The target was a GTA-gp10 family protein from Pelagibacterium, and the sequence used may represent a single domain of it. The binding site was a largely helical surface, rich in nonpolar side chains and bordered by charged ones. All structures and binding effects described here were inferred by computation rather than observed.

Target sequence: MAIPTKGEHTVTVGAGEFTLAFTLGACAAIEGQFEGRGLQSILADVQGDDPKVTTLLVIIWAGLKKHHSLTLDEVGDLVTMEEAPLWGEAIAKGLASGSSEARGEANPRKAAKAR

Starting binder sequence: MSSSVRRELILIGLSFIVAFSKNPELRKEIAEAIKEYRRRGDDDPEEFERLVEKVFEIVERHR

Predicted structure:
């Protein structure tokens, strides 16, 4: 399945092409892997001096579930440190192209000016 | 997916560009943009959208 759907993003890396899709199922999978850790704990990981590659791998794994049948171990073998920035970018792009954040639904640019 | 979870996941993706990119100017510019956004403590979707647009522009400038 290579036809892009709204909220999906295809990343090309050395191992091939992969499509990220951040569905509700992907969200639930991420939260399940972070048992006992909420969003605040995840944020602490990204603010630290030594961000955890495990967090990146879980997010990628969850995003790949819709279109790919990979285990977390297989995702770990897929993602290299050199390509981690590409995957980080792809995660951000896939989620940013989602319906609510990219639409400018709270874009009062014309209303925000003193008129 | 809730808008706050999506926002945090986007920020995590951006932070991995900061953490692992070999380009120090790219890392610095993105890190500064994220810090400014967080400093405001802002739930405003427009401000988050501006952050994301800014970061993608930074990435393209350094590509």
């Amino acid at each position: 399945m290579a036809i892009p759907t709204k909220g999906e993003h295809t990343v090309t890396v050395g191992a091939g092409e992969f499509t990220l899709a951040f569905t509700l199922g992907a969200c639930a999978a991420i939260e399940g892997q972070f048992e006992g850790r909420g969003l605040q704990s995840i944020l602490a990981d990204v603010q630290g001096d030594d961000p955890k590659v495990t967090t990146l791998l879980v997010i990628i794994w969850a995003g790949l579930k819709k279109h790919h049948s990979l285990t977390l171990d297989e995702v770990g073998d897929l993602v290299t440190m050199e390509e981690a920035p590409l995957w980080g970018e792809a995660i951000a792009k896939g989620l940013a192209s989602g319906s609510s954040e990219a639409r400018g639904e709270a874009n009062p640019r014309k209303a925000a000016k003193a008129r | 997916m809730s808008s706050s979870v999506r926002r945090e996941l986007i920020l995590i993706g951006l932070s991995f560009i900061v953490a692992f990119s070999k380009n120090p100017e790219l890392r610095k510019e993105i890190a500064e943009a994220i810090k400014e956004y967080r400093r405001r403590g802002d739930d405003d979707p427009e401000e988050f959208e501006r952050l994301v647009e800014k970061v993608f522009e930074i990435v393209e400038r350094h590509r």

The starting design was a 63-residue minibinder with three helices. Its first helix lay along the site, from target Leu39 and Leu95 at one end to Pro51, Met81 and Pro85 at the other, while its third helix met target Glu89, Ala92, Lys93 and Ala96. Each mutant carried one or more swaps in the binder and was compared with the template, meaning the best design at that point.

After V5R, the predicted affinity for the target was higher. Binder Val5, in the first helix, had packed against target Leu39. Arginine kept that contact, reached target Cys27 and formed a salt bridge with Glu31. Its long aliphatic stem and charged tip probably suited a spot where nonpolar surface adjoins an acidic residue. A salt bridge between binder Lys22 and target Glu82 disappeared, but the balance was favorable, and this mutant became the template.

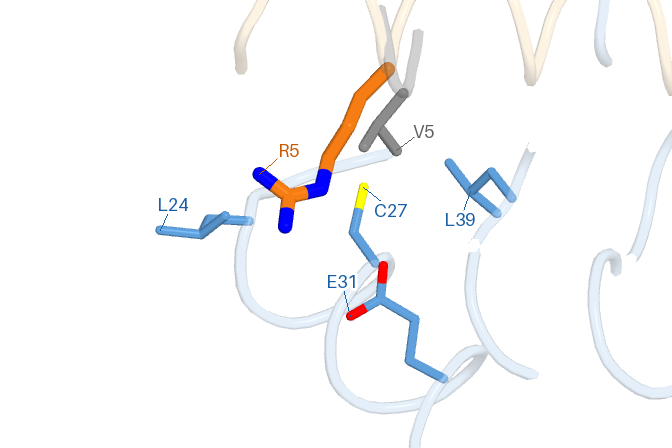
The V5R swap beside target Leu24, Cys27, Glu31 and Leu39, with the old side chain in gray, the new one in orange and target residues in blue. Only one of the repeated predictions is pictured each time, with dashes for its possible hydrogen bonds; a bond that most other predictions lack is treated as absent in the text.

When the binder carried R5L/S15R, its computed affinity fell sharply. Leucine at position 5 retained target Leu39 but gave up Cys27 and the Glu31 salt bridge. Further along the helix, binder Ser15 had packed against target Val46 and hydrogen-bonded to Gln47; arginine lay against Gln47 and bonded to its backbone, without the Val46 contact. Either the shorter reach at position 5 or the added bulk at position 15 could have been responsible, and the template was kept.

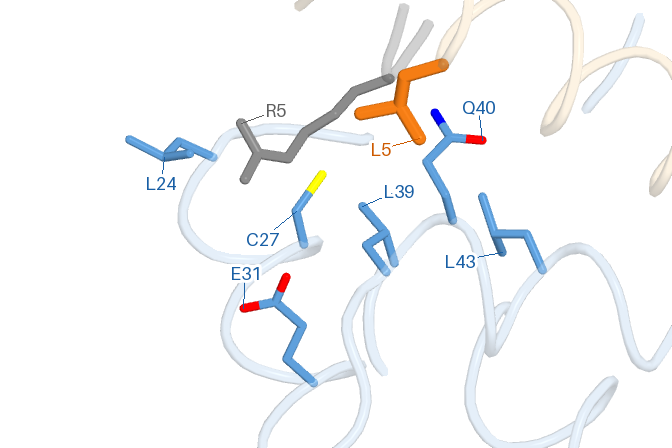
The R5L swap with target Leu24, Cys27, Glu31, Leu39, Gln40 and Leu43.

The M1S/V59I mutant was predicted to bind the target more tightly than the template did. Binder Met1 had rested on target Phe22, Cys27 and Leu95, whereas serine made no lasting contact. In the third helix, binder Val59 had only grazed target Glu89, and the slightly larger isoleucine packed against it. That closer fit may have helped, although the two swaps were not separated. The gain came despite the loss of the salt bridge from binder Arg5 to target Glu31, so neither that bridge nor the methionine contacts appeared essential. Both swaps were carried forward with V5R as the new template.

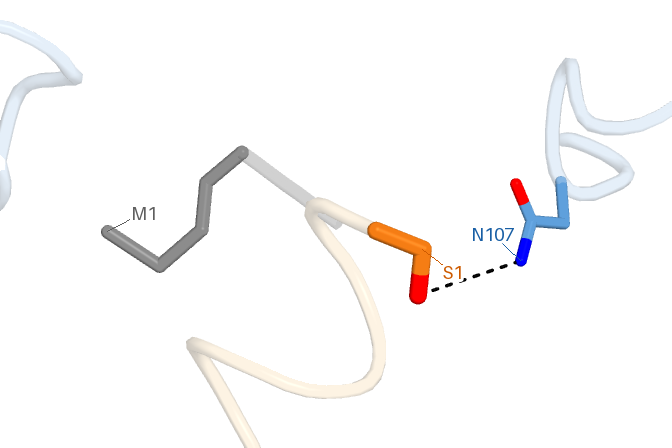
The M1S swap, with the previous binder overlaid on the new pose and target Asn107 drawn.

After R6G/F20Y, the binder was expected to bind more loosely. Binder Arg6 had hydrogen-bonded to the backbone of target Leu95, which glycine scarcely reached. Binder Phe20 had sat among target Val53, Leu56, Met81, Ala84 and Pro85; tyrosine gained a hydrogen bond to the Pro51 backbone but lost Leu56. Glycine tends to destabilize helices, and a hydroxyl can be costly in nonpolar surroundings, so either swap might have contributed.

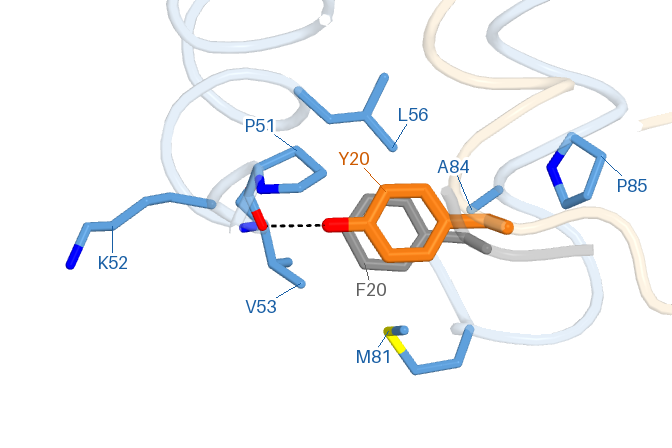
The F20Y swap with target Pro51, Lys52, Val53, Leu56, Met81, Ala84 and Pro85.

The modelled interface after I12F/R63Q was less stable. Binder Ile12 had packed against target Ile42, Leu43 and Ile59. Phenylalanine left Ile42 and extended to Val46, Thr55 and Leu56, while binder Arg5 and Glu8 lost their packing on the target. At the binder's C-terminus, glutamine removed both the salt bridge from Arg63 to target Glu89 and an unfavorable approach to Lys93. The ring's wider reach did not yield a better design in this pairing.

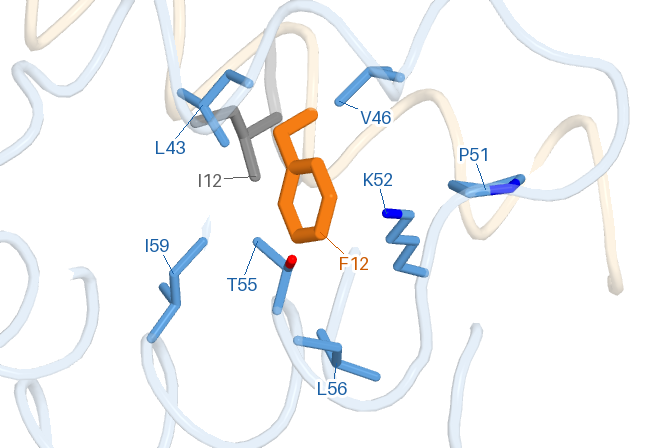
The I12F swap with target Leu43, Val46, Pro51, Lys52, Thr55, Leu56 and Ile59.

Swapping in L11I left a design predicted to be a weaker binder. Both side chains at this first-helix position packed against target Leu43, but the neighboring binder Ile12 lost touch with target Ile59. Isoleucine branches closer to the backbone than leucine and may have disturbed the seating of the helix, though the contacts offered only a partial explanation.

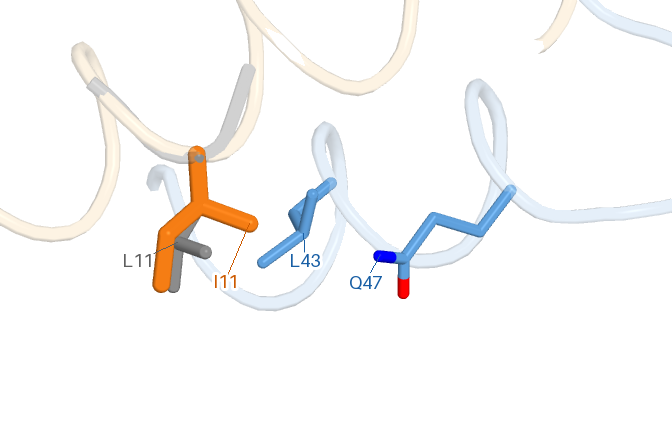
The L11I swap with target Leu43 and Gln47.

After F56W, the predicted affinity was much lower. Binder Phe56, in the third helix, had lain against target Ala92 and Lys93. Tryptophan did the same, and binder Arg6 even gained packing on target Leu95, so the contacts did not account for the drop. One possibility was that the larger ring fitted poorly between the binder and the target helix.

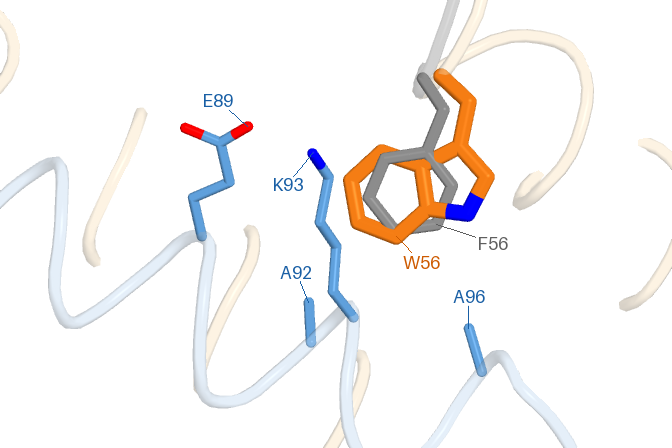
The F56W swap with target Glu89, Ala92, Lys93 and Ala96.

With R38K in the binder, the computed affinity held roughly steady. Binder Arg38, in the second helix, had hydrogen-bonded to target Gln47, and lysine preserved the bond, suggesting that either long, basic donor would serve. Binder Phe16 lost its contact with target Ile59 at no evident cost, which made that contact a poor guide to the outcome. The template was unchanged.

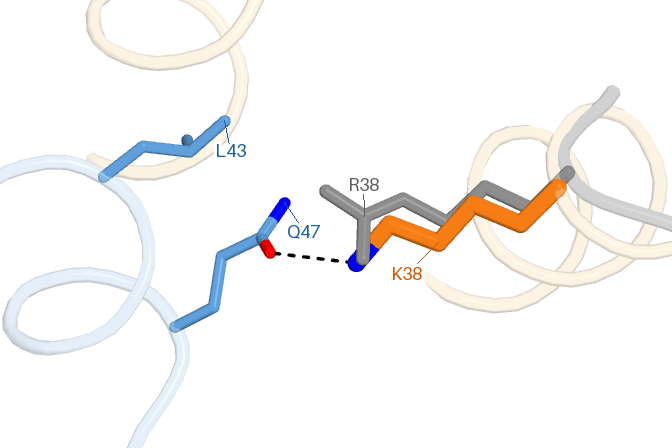
The R38K swap with target Leu43 and Gln47.

The E8A mutant was predicted to bind about as tightly as the template. Binder Glu8, in the first helix, had packed against target Leu39 and Gln40 without forming a salt bridge, and alanine retained only Leu39. The acidic group therefore seemed to add little, and alanine's preference for helices may have offset the lost packing. The swap was not adopted.

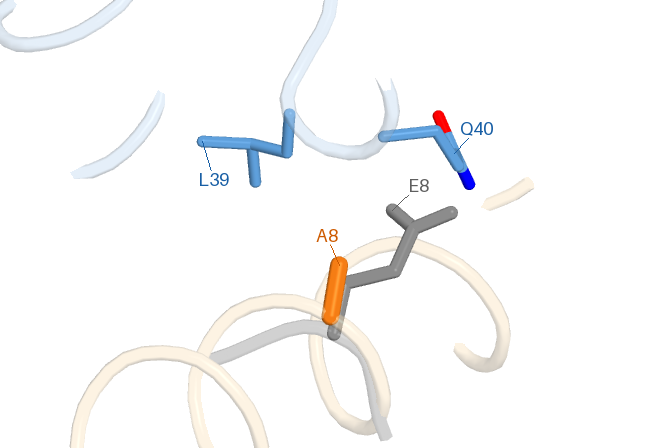
The E8A swap with target Leu39 and Gln40.

After E8N/F56Y, the binder was expected to bind far more loosely. Asparagine kept the contacts of binder Glu8 with target Leu39 and Gln40. Tyrosine, however, no longer held Ala92 and Lys93 as Phe56 had, and the salt bridge from binder Arg63 to target Glu89 also broke. Given the earlier results at these positions, a misfit of the tyrosine was the likelier cause. It was not tested alone, however, and asparagine is itself a poor helix former.

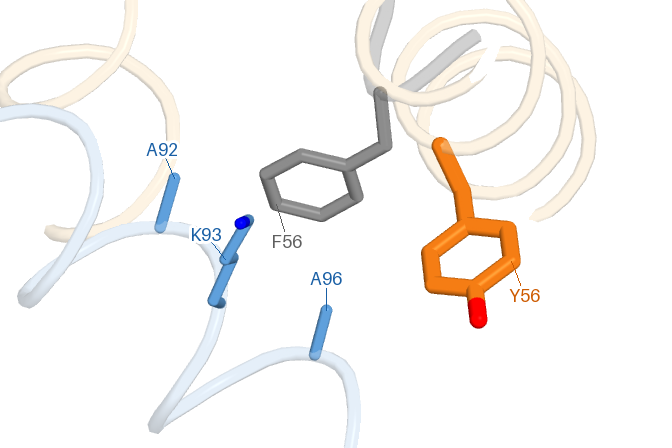
The F56Y swap with target Ala92, Lys93 and Ala96.

The modelled interface after I12F alone was less stable. The ring again traded target Ile42 for Val46, Thr55 and Leu56, and the binder shifted on the target. Binder Leu9 moved off target Phe22 toward Leu43 and Ile59, while binder Glu8 and Leu11 lost Leu39 and Leu43, respectively. Phenylalanine thus lowered the prediction without R63Q, probably because its bulk displaced the helix from a position that isoleucine allowed.

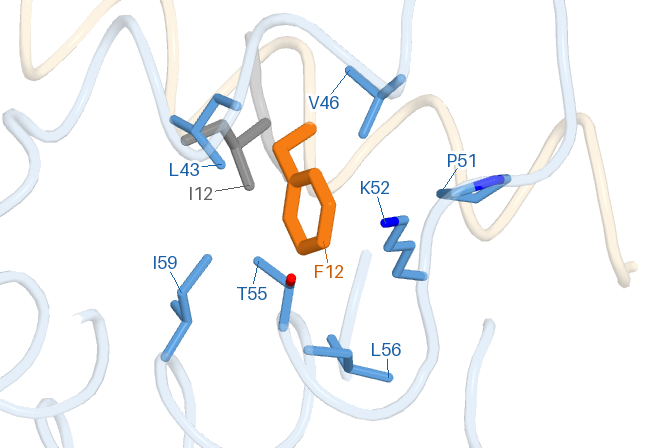
The I12F swap, made on its own, with target Leu43, Val46, Pro51, Lys52, Thr55, Leu56 and Ile59.

Swapping in S21F gave a much weaker predicted binder. Binder Ser21, in the loop after the first helix, had packed against target Pro85. The mutant could not be placed reliably on the target, so no new contacts could be assigned. A large ring may simply have had no room where the serine approached the proline.

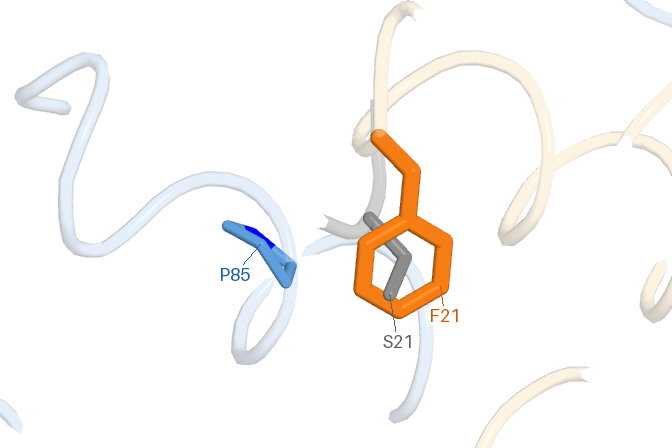
The S21F swap with target Pro85.

After R6Y, the predicted affinity was lower. Tyrosine packed against target Leu95 but did not reproduce the hydrogen bond from binder Arg6 to that residue's backbone. The earlier glycine mutant had also lacked this bond, and together the results suggested that a flexible donor able to reach the backbone was worth more here than nonpolar contact.

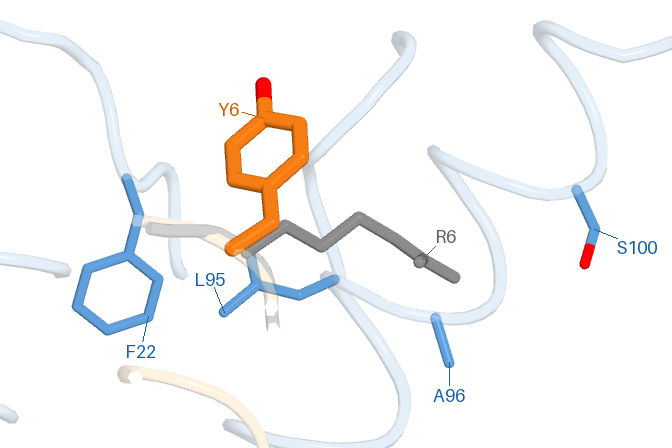
The R6Y swap with target Phe22, Leu95, Ala96 and Ser100.

When the binder carried L9I/R63Q, its computed affinity fell steeply. Isoleucine touched the same target residues as binder Leu9, namely Phe22, Leu39 and Leu95, although its different branching may have fitted them less well. Glutamine lost the Arg63 salt bridge and only brushed target Glu89. Neither swap was tested alone, so the decline could not be divided between shape and charge.

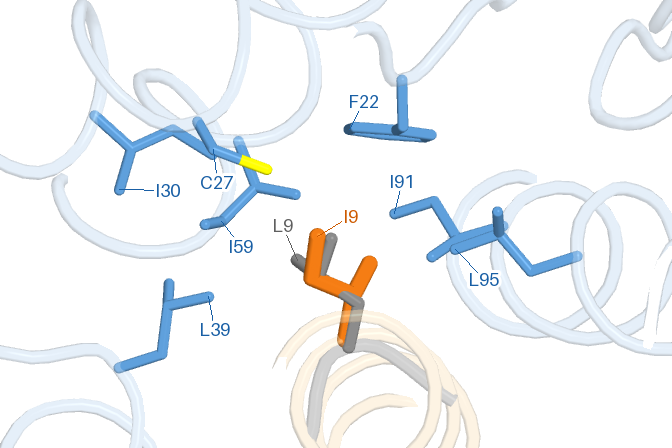
The L9I swap with target Phe22, Cys27, Ile30, Leu39, Ile59, Ile91 and Leu95.

The V52A mutant was predicted to bind far less tightly than the template. Binder Val52, in the third helix, had made only a glancing contact with target Ala96, and alanine made no persistent one. So small a change at the interface did not explain the result. Valine may instead have supported the packing of the binder's own helices.

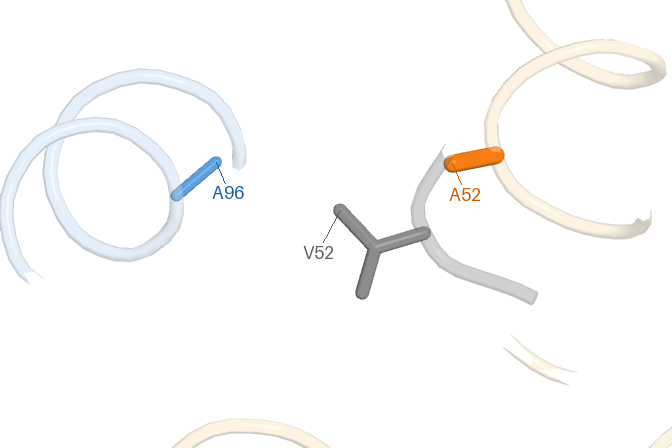
The V52A swap with target Ala96.

After I10V/I17V, the binder was expected to bind more loosely. Each swap shortened a first-helix side chain by one carbon. Binder position 10 kept target Ala92 and Leu95 but lost Ala96, which binder Val52 now packed against, while position 17 remained on target Gly88 and Glu89. Glycine and alanine offer little side-chain bulk, so the longer isoleucines probably filled this stretch better, though their separate contributions were unknown.

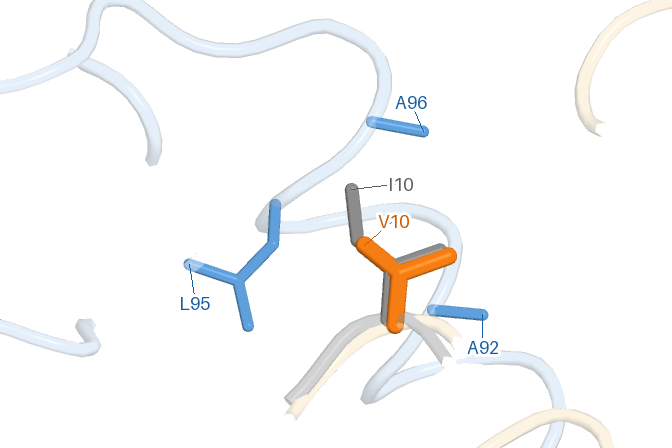
The I10V swap with target Ala92, Leu95 and Ala96.

The modelled interface after L11S/F16I was less stable. Serine still touched target Leu43, with less nonpolar surface than binder Leu11 had offered. Binder Phe16 had spanned target Val46, Thr55, Leu56 and Ile59; isoleucine kept Val46 and Leu56 and reached Gly88, but lost the others. The hydrogen bond from binder Ser15 to target Gln47 also disappeared. Reduced hydrophobic burial at either position was a plausible cause.

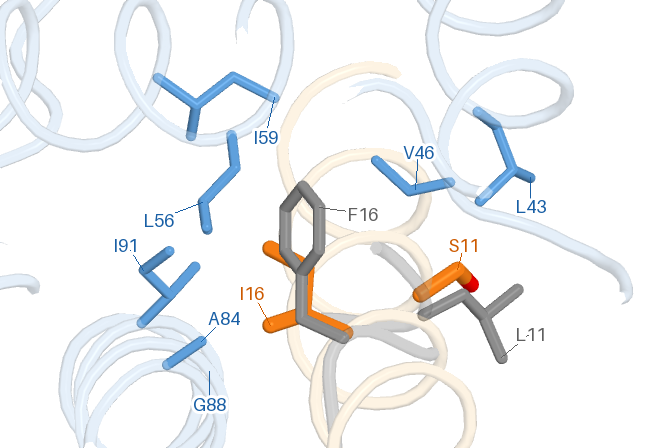
The L11S and F16I swaps with target Leu43, Val46, Leu56, Ile59, Ala84, Gly88 and Ile91.

The best design overall was the template carrying M1S/V5R/V59I. It was predicted to bind far better than the starting design, and its interface was modelled with confidence.

Final binder sequence: SSSSRRRELILIGLSFIVAFSKNPELRKEIAEAIKEYRRRGDDDPEEFERLVEKVFEIIERHR

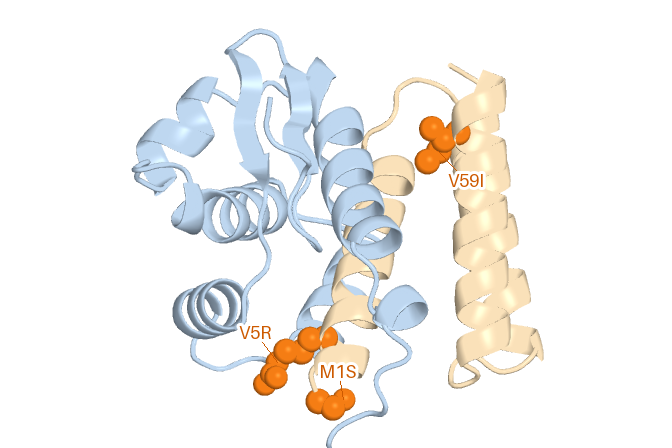
The final complex, with the target in pale blue, the binder in pale orange and the side chains that differ from the start as orange spheres.

Overall, the predictions favored a binder whose first helix presented closely fitted nonpolar side chains. Leu9 faced target Phe22, Leu39 and Leu95, Leu11 and Ile12 covered the area around target Leu43, and Ile10 and Ile17 lay along the target helix from Gly88 to Ala96. Binder Phe16 and Phe20 supplied aromatic packing around target Leu56. Of these preferences, only those for Leu11 and Ile12 rested on single swaps.

Around that core, the models favored arginine at binder position 5, reaching target Cys27 and Leu39, and at position 6, bonding to the Leu95 backbone. Target Gln47 was met by binder Ser15 and by a basic donor at position 38, where lysine served as well as arginine, and position 8 tolerated alanine. In the third helix, the preferred arrangement kept Val52, placed Phe56 on target Ala92 and Lys93, and brought Ile59 and Arg63 to target Glu89, although the last two were never varied alone. The changes to avoid, according to the predictions, were bulkier rings at binder positions 12, 21 and 56, altered branching at position 11, a smaller side chain at position 52 and loss of the backbone hydrogen bond from position 6.